# Mutations in a nanobody designed against a DUF1330 protein

The site on the DUF1330 domain-containing protein from Pelistega ratti posed a problem of mixed chemistry. A helical face set leucine and valine side chains among charged and polar ones, and the neighbouring strands and loop added arginines and a glutamate. A binder had to cover the nonpolar surface without burying those charges unpaired.

Target sequence: MAAYIVMHIEVSNPAQYEQYKVLSSLAMKAHDAKILVRGGEEIVLEGESLKRTVIMEFPSVKAAQSFYHSSQYRRARNVREGAAKVDMCIIQGI

Starting nanobody (VHH): QVQLVESGGGLVQAGGSLRLSCAASGFTIGTYITYWYRQAPGKEREWVAAISSSGGVTRYADSVKGRFTISRDNAKNTVYLQMNSLKPEDTAVYYCNVESDSDNKGYVEYWGQGTQVTVSA

The two are predicted to dock like this:
Amino acid sequence: MAAYIVMHIEVSNPAQYEQYKVLSSLAMKAHDAKILVRGGEEIVLEGESLKRTVIMEFPSVKAAQSFYHSSQYRRARNVREGAAKVDMCIIQGI
Amino acid sequence: QVQLVESGGGLVQAGGSLRLSCAASGFTIGTYITYWYRQAPGKEREWVAAISSSGGVTRYADSVKGRFTISRDNAKNTVYLQMNSLKPEDTAVYYCNVESDSDNKGYVEYWGQGTQVTVSA
């Protein structure tokens, strides 16, 4: 059953965040992440904006965990530090 | 009609140089992150180099760092890969790949058809 990484990101340093986007894309490709949403337009129906949203599909929770802890994505997370506030989780699909 | 077309491949002796081009038509390459990948016979496709849409961020695989340089010319709607000090191990089909990080339109990705690079001993 598929699993999903959901991210909500508030970018504070766009130039530094650009470095993260390059490295994170490389990590996604290396781990066969299927990008479903990447900074798509948000229409707020209730509550407050979730800012920038990214949704990635993986074949399993284990695959999503392997991506998150990979050397490729760890490199991306390091360059993101201080450039954005990130809330990020893995959600089991049905 | 959207196209990415790689060119500049060929046969070269070890130690030589080639410059590959990735030319876009039907869209503006300057709003995309551009990647070079390569695939040698019997091997998986591997990443080679990346350049951000602005050109301010470049990254290289360890195997090519110091020998290859990625660059862009947005006026010509083209990204380049300068390959110096070529080795037989660099023999592969080289692919251009672009992706947007669209602020309003979601994810868009294109691949070129590839250009052959052959480095003889």

All structures here were modelled, and every statement about binding rests on a calculation, not an experiment. Residues are numbered sequentially along each chain, not by an antibody scheme. Mutations always refer to the binder, and each mutant was made from and compared with the running best.

In the starting model, the binder's CDR1 and CDR2 loops and nearby framework lay against the target helix from E18 to K29. Its CDR3 loop met target K21, S25 and K29 and extended to target I35 and R38 on the strand.

## 1. Y35F and A50V

The Y35F and A50V mutant was predicted to bind about as tightly as the starting design, which remained the running best. In CDR1, Y35 had hydrogen-bonded to target S25 and rested against target L26 and K29. Phenylalanine gave up the hydrogen bond but touched all of these residues. In CDR2, V50 made fuller contact with target V22 than alanine had, while binder R59 lost its hydrogen bond to target Q19. Added nonpolar contact may have offset the polar losses.

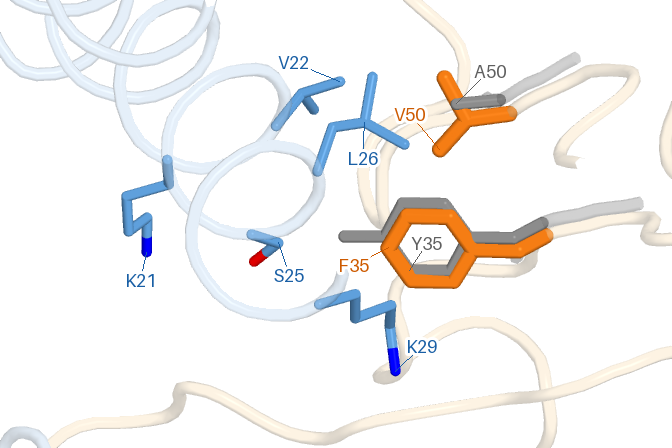
Y35F and A50V near target V22, S25, L26 and K29, with old side chains in gray, new ones in orange and target residues in blue. Only one of the repeated predictions is pictured each time, with dashes for its possible hydrogen bonds; a bond that most other predictions lack is treated as absent in the text.

## 2. Y35E and D101N

With Y35E and D101N, the nanobody was predicted to bind much more weakly, and both were discarded. The model settled on no reliable binding geometry. Glutamate replaced the ring that had covered target L26, and asparagine removed the CDR3 charge that had formed a salt bridge with target K21. Either change could have been responsible.

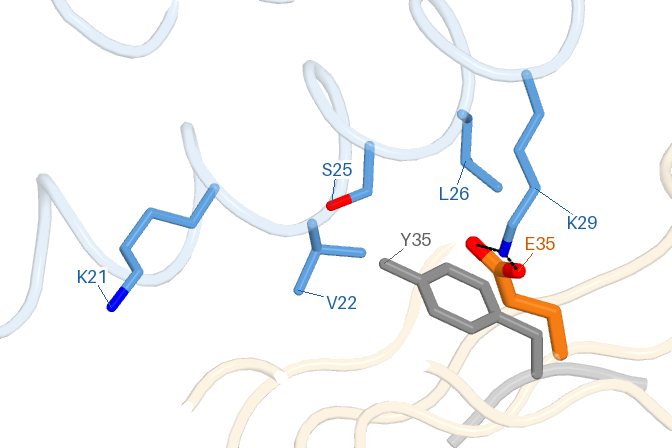
Y35E beside target K21, V22, S25, L26 and K29.

## 3. I33D and S53K

The combination of I33D and S53K was predicted to bind more tightly and became the running best. The contacts did not explain this. In CDR1, I33 had lain against target K21 and V22, whereas D33 sat near the like charge of target E18. In CDR2, S53 had only grazed target E18, and K53 approached another like charge, target K21. Elsewhere, binder Y35 shifted its packing from target K29 to S25, framework W111 came to rest on that lysine, and binder D101 stopped packing against target K21.

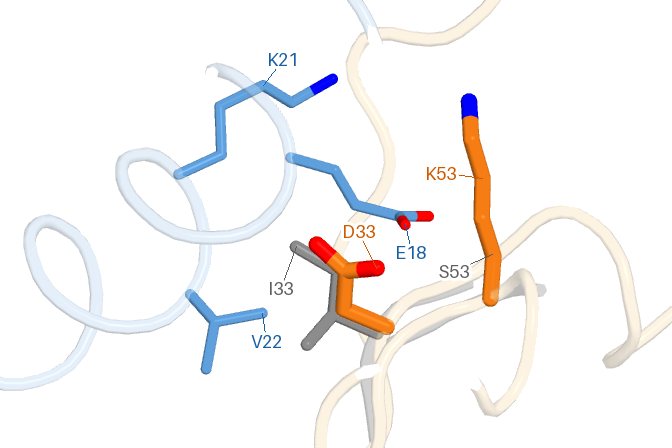
I33D and S53K with target E18, K21 and V22.

## 4. D33I and S54G

D33I together with S54G gave a mutant predicted to bind far more weakly, so neither was kept. No dependable pose emerged. S54, in CDR2, had hydrogen-bonded to target E18 through both its side chain and its backbone. Glycine removed the hydroxyl and may have loosened the loop. Restoring isoleucine took away a charge close to target E18, but the effect of that could not be separated from the loss of the serine.

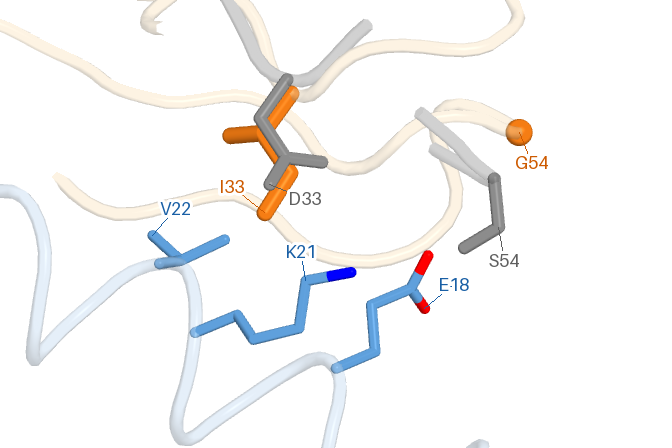
D33I and S54G superimposed on the earlier design's pose, with target E18, K21 and V22.

## 5. D103P and N104T

A mutant carrying D103P and N104T in CDR3 was predicted to bind more tightly, and it took over as the running best. D103 had merely brushed target G39, whereas P103 packed against target E41 and made a backbone-to-backbone hydrogen bond with it. N104 had been at the fringe of that glutamate, and T104 made no lasting contact. Binder D33 also no longer sat close to target E18.

Proline restricts the backbone and may have held CDR3 in a shape that fitted the target loop. The substitution also removed an acid from the neighbourhood of target E41, although neither mutation was tested alone.

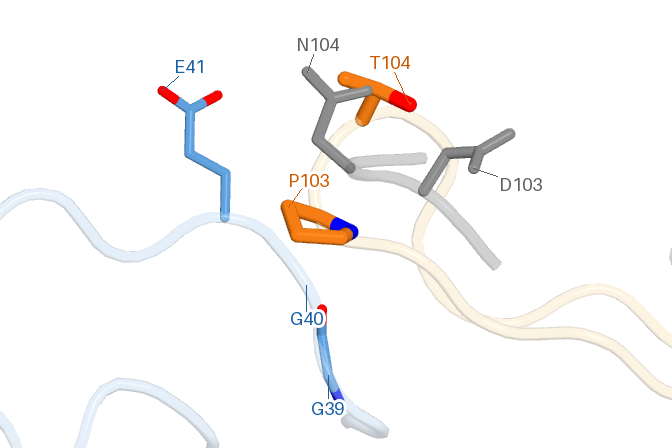
D103P and N104T by target G39, G40 and E41, with the old binder overlaid on the new pose.

## 6. D33I and P103D

The reversions D33I and P103D were predicted to make the nanobody bind much more weakly and were not retained. D103 lost the proline's packing and backbone bond with target E41 and only skimmed target R38. Like the aspartate before it, I33 made just marginal contact. Binder D101 shifted its packing from target R38 to K21, and binder W111 left target K29. Much of the interface thus slipped back toward its starting arrangement, despite the presence of K53 and T104.

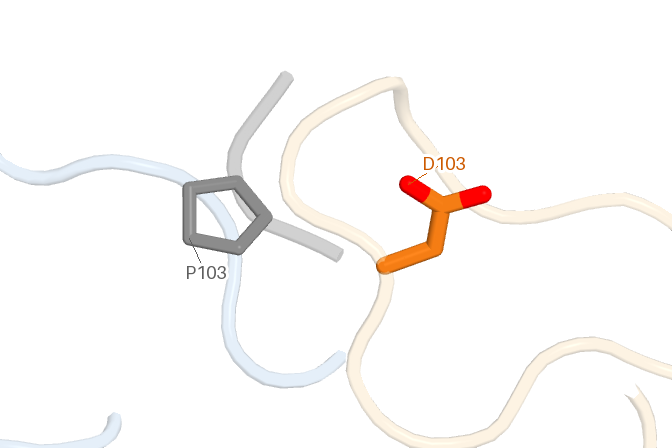
P103D, with the old binder overlaid on the new pose and no target residue near enough to draw.

## 7. D33Q and P103N

After D33Q and P103N, the mutant was predicted to bind far more weakly, leaving the running best in place. It could not be positioned with confidence. Asparagine lacked the backbone restraint of the proline that had met target E41. D33 had scarcely reached target V22, so any cost of glutamine there was not evident from the contacts.

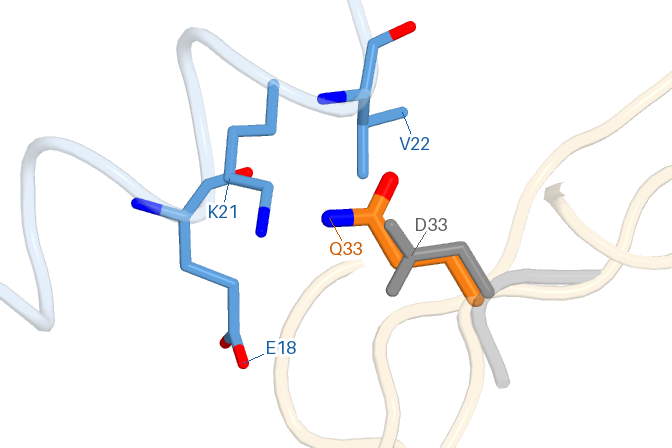
D33Q superimposed on the earlier design's pose, with target E18, K21 and V22.

## 8. Y35E and D101Y

The Y35E and D101Y pair was predicted to bind much more weakly and was dropped. Its pose was uncertain. In the running best, D101 formed salt bridges with target K21, R38 and R52, a basic cluster whose charge a bulky, neutral tyrosine could not balance. Y35E again put a carboxylate where a ring had covered target L26, so both mutations had a plausible cost.

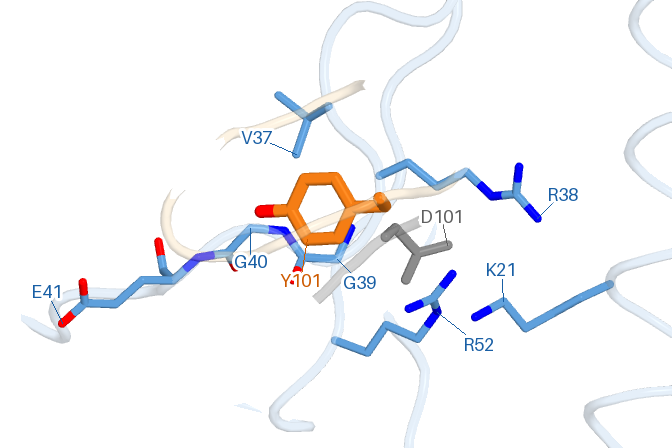
D101Y superimposed on the earlier design's pose, near target K21, R38, E41 and R52.

## 9. Y35W and G106V

Introducing Y35W and G106V produced a mutant predicted to bind far more weakly, and the running best stood. W35 touched target S25, L26 and K29 but lacked the hydrogen bond to the serine. In CDR3, G106 had lightly contacted target R38 and G40, while V106 packed against target V37. Binder Y107 lost its contact with target R38, as did binder W111 with target K29. The added bulk at either position may have displaced these neighbours.

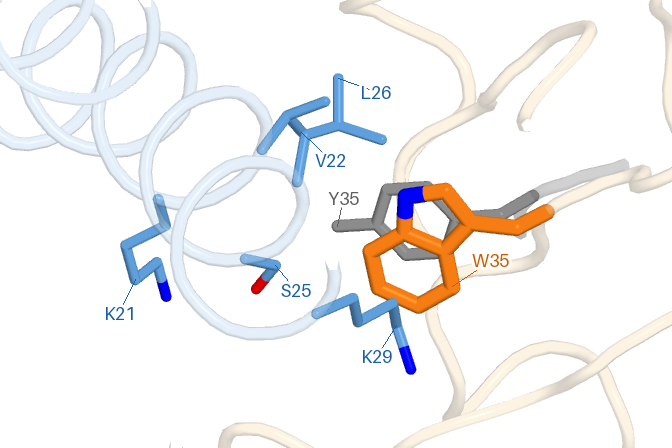
Y35W with target K21, V22, S25, L26 and K29.

## 10. Y35I and P103H

Y35I combined with P103H was predicted to bind much more weakly, and neither was carried forward. I35 still reached target L26 but lost both packing and hydrogen bonding with target S25. Binder N97 also lost a hydrogen bond to target K29. H103 preserved the backbone bond and packing with target E41, so proline was not required for those contacts. The visible damage lay on the helix, suggesting that a short, branched side chain could not replace the ring.

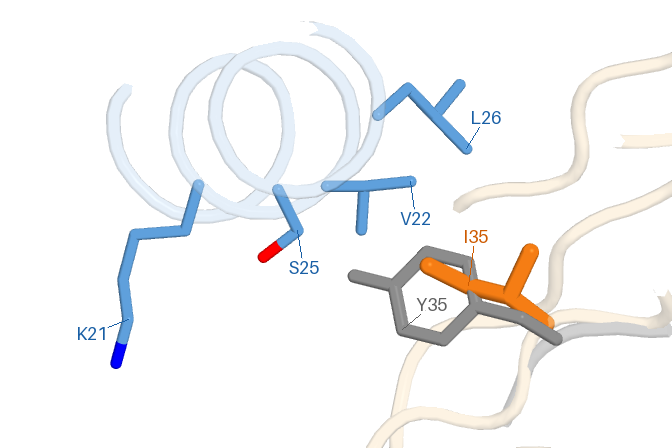
Y35I with target K21, V22, S25 and L26.

## 11. Y35T and S54N

The mutant with Y35T and S54N was predicted to bind far more weakly and was set aside. T35 kept contact with target L26, but its hydroxyl, on a much shorter side chain, did not take over the bond to target S25. N54 made no stable contact where serine had hydrogen-bonded to target E18. Binder S52 also let go of that glutamate, and binder N97 lost its bond to target K29. Polar contacts were therefore lost at both ends of the helical patch.

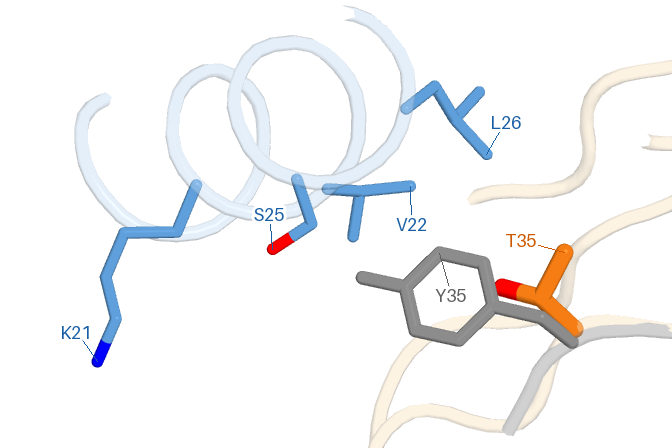
Y35T with target K21, V22, S25 and L26.

## 12. D101M and S102A

D101M and S102A in CDR3 left the nanobody predicted to bind much more weakly, and both were rejected. No trustworthy pose was obtained. Methionine could not form the salt bridges with target K21, R38 and R52, whereas S102 had only brushed target G39 and G40. Loss of the charge seemed the likelier cause, consistent with the D101N and D101Y mutants, though each had carried a second mutation.

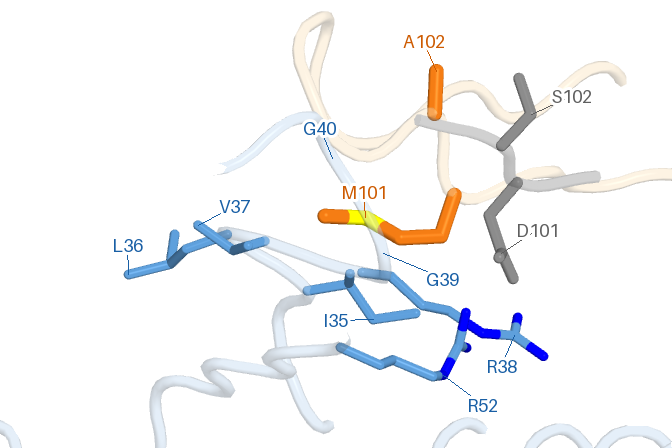
D101M and S102A superimposed on the earlier design's pose, near target I35, R38, G39, G40 and R52.

## 13. R59M and Y107N

With R59M and Y107N, the design was predicted to bind far more weakly, so the running best was unchanged. In CDR2, M59 lay against target L23 as arginine had. In CDR3, however, N107 held none of the tyrosine's contacts with target I35 and R38, and binder P103 lost its backbone bond to target E41. A flat ring suits an isoleucine and the long side chain of an arginine, and its removal may have unseated the loop.

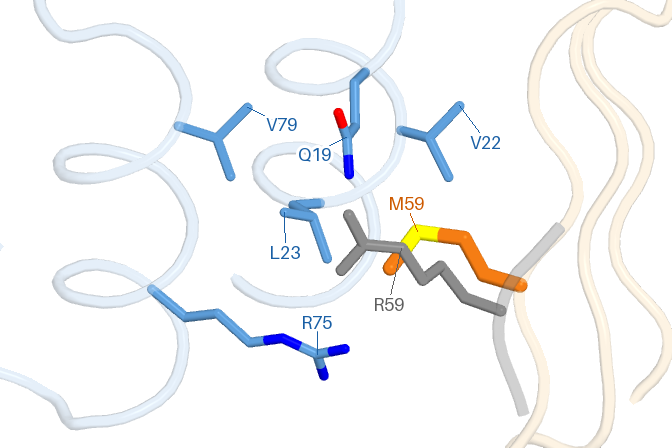
R59M with target Q19, V22, L23, R75 and V79.

## 14. R59Y and N97V

The R59Y and N97V mutant was predicted to bind about as tightly as the running best and did not replace it. Y59 kept the contact with target L23 and extended to target V22, which binder V57 relinquished and binder D33 now touched. In CDR3, V97 gave up the hydrogen bond to target K29, while binder E99 gained packing against target R38. In this combination, neither the arginine's charge nor the asparagine's hydrogen bond appeared essential.

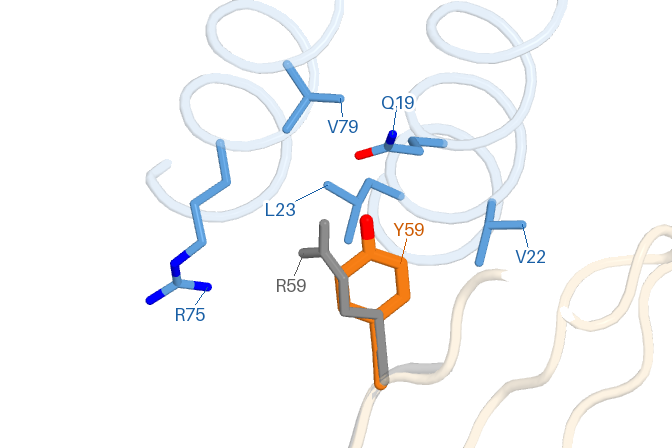
R59Y with target Q19, V22, L23, R75 and V79.

## 15. P103S and G106M

P103S paired with G106M was predicted to bind much more weakly and was not adopted. Neither new side chain found a steady partner, and the backbone bond and packing with target E41 disappeared. Binder S102 instead hydrogen-bonded to the backbone of target R38. Replacing a rigid proline and a compact glycine probably reshaped CDR3, and the new bonds did not compensate.

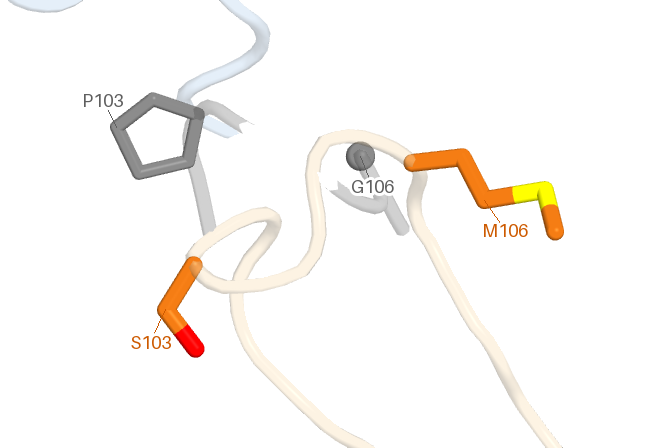
P103S and G106M, with the old binder overlaid on the new pose and no target residue near enough to draw.

## 16. D33L and N97T

The nanobody bearing D33L and N97T was predicted to bind far more weakly, and the running best was retained. Its placement on the target was unreliable. N97 had hydrogen-bonded to target K29, but the similarly shaped valine had been tolerated there alongside R59Y. Suspicion therefore fell more on D33L, although the aspartate's slight contact with target V22 offered no explanation.

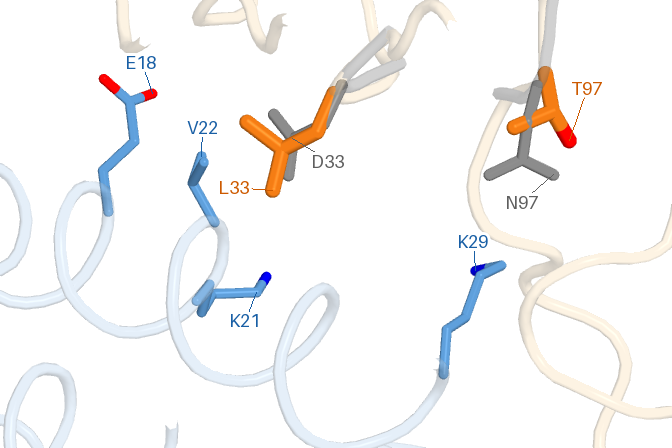
D33L and N97T superimposed on the earlier design's pose, with target E18, K21, V22 and K29.

## 17. S102G and Y107D

S102G with Y107D yielded a mutant predicted to bind much more weakly, and neither was kept. G102 made a backbone hydrogen bond with target R38, where serine had only grazed target G39 and G40. D107 lost the ring's contacts with target I35 and R38 and formed no salt bridge with the arginine. As in the Y107N mutant, binder P103 lost its bond to target E41, suggesting that the tyrosine helped position the loop.

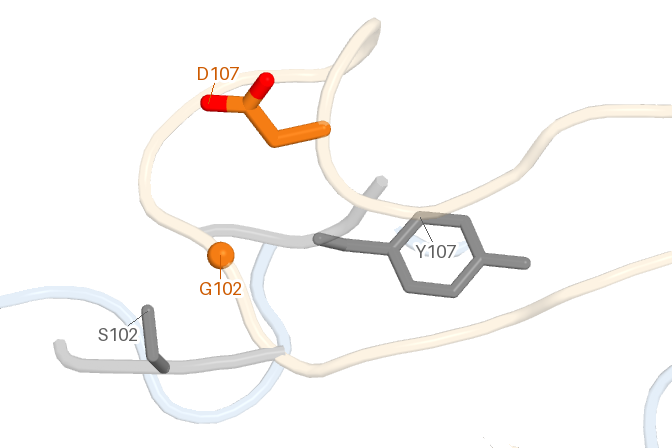
S102G and Y107D, with the old binder overlaid on the new pose and no target residue near enough to draw.

## Final design and the preferences of the target

The best design overall was mutant 5, which carried I33D, S53K, D103P and N104T. It had a confidently modelled interface and was predicted to bind much more tightly than the starting nanobody.

Final sequence: QVQLVESGGGLVQAGGSLRLSCAASGFTIGTYDTYWYRQAPGKEREWVAAISKSGGVTRYADSVKGRFTISRDNAKNTVYLQMNSLKPEDTAVYYCNVESDSPTKGYVEYWGQGTQVTVSA

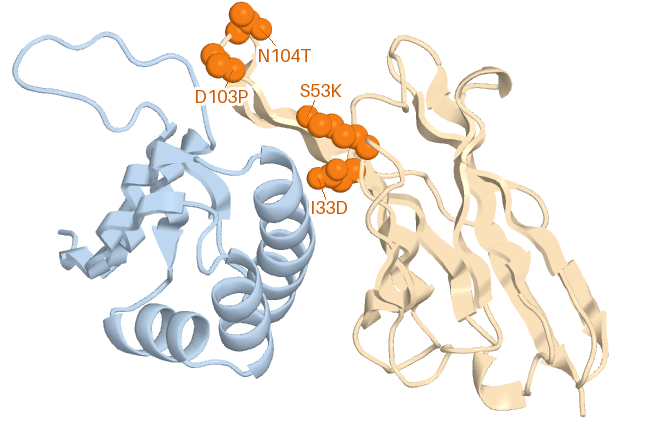
The final complex, with the target in pale blue, the binder in pale orange and side chains that differ from the start as orange spheres.

Because mutations came in pairs, preferences at single positions remained inferences. On the target helix, the predictions favored a tyrosine- or phenylalanine-sized ring at binder position 35, over target S25 and L26, and small hydroxyl side chains at binder positions 52 and 54 for target E18. Binder W47 and V57 covered the nonpolar surface, and binder position 59 was more permissive. D33 with K53 was favored for reasons the contacts did not reveal.

For the basic residues, the predictions favored acids: binder D101 facing target K21, R38 and R52, supported by the unmutated E99 and E109 at target K29. They also favored a CDR3 with Y107 against target I35 and R38, P103 at target E41 and glycine at position 106. The changes to avoid, by these predictions, were neutralizing D101, placing short, charged or oversized side chains at position 35, exchanging Y107 for a small polar residue, and replacing D33, S54, P103 or G106.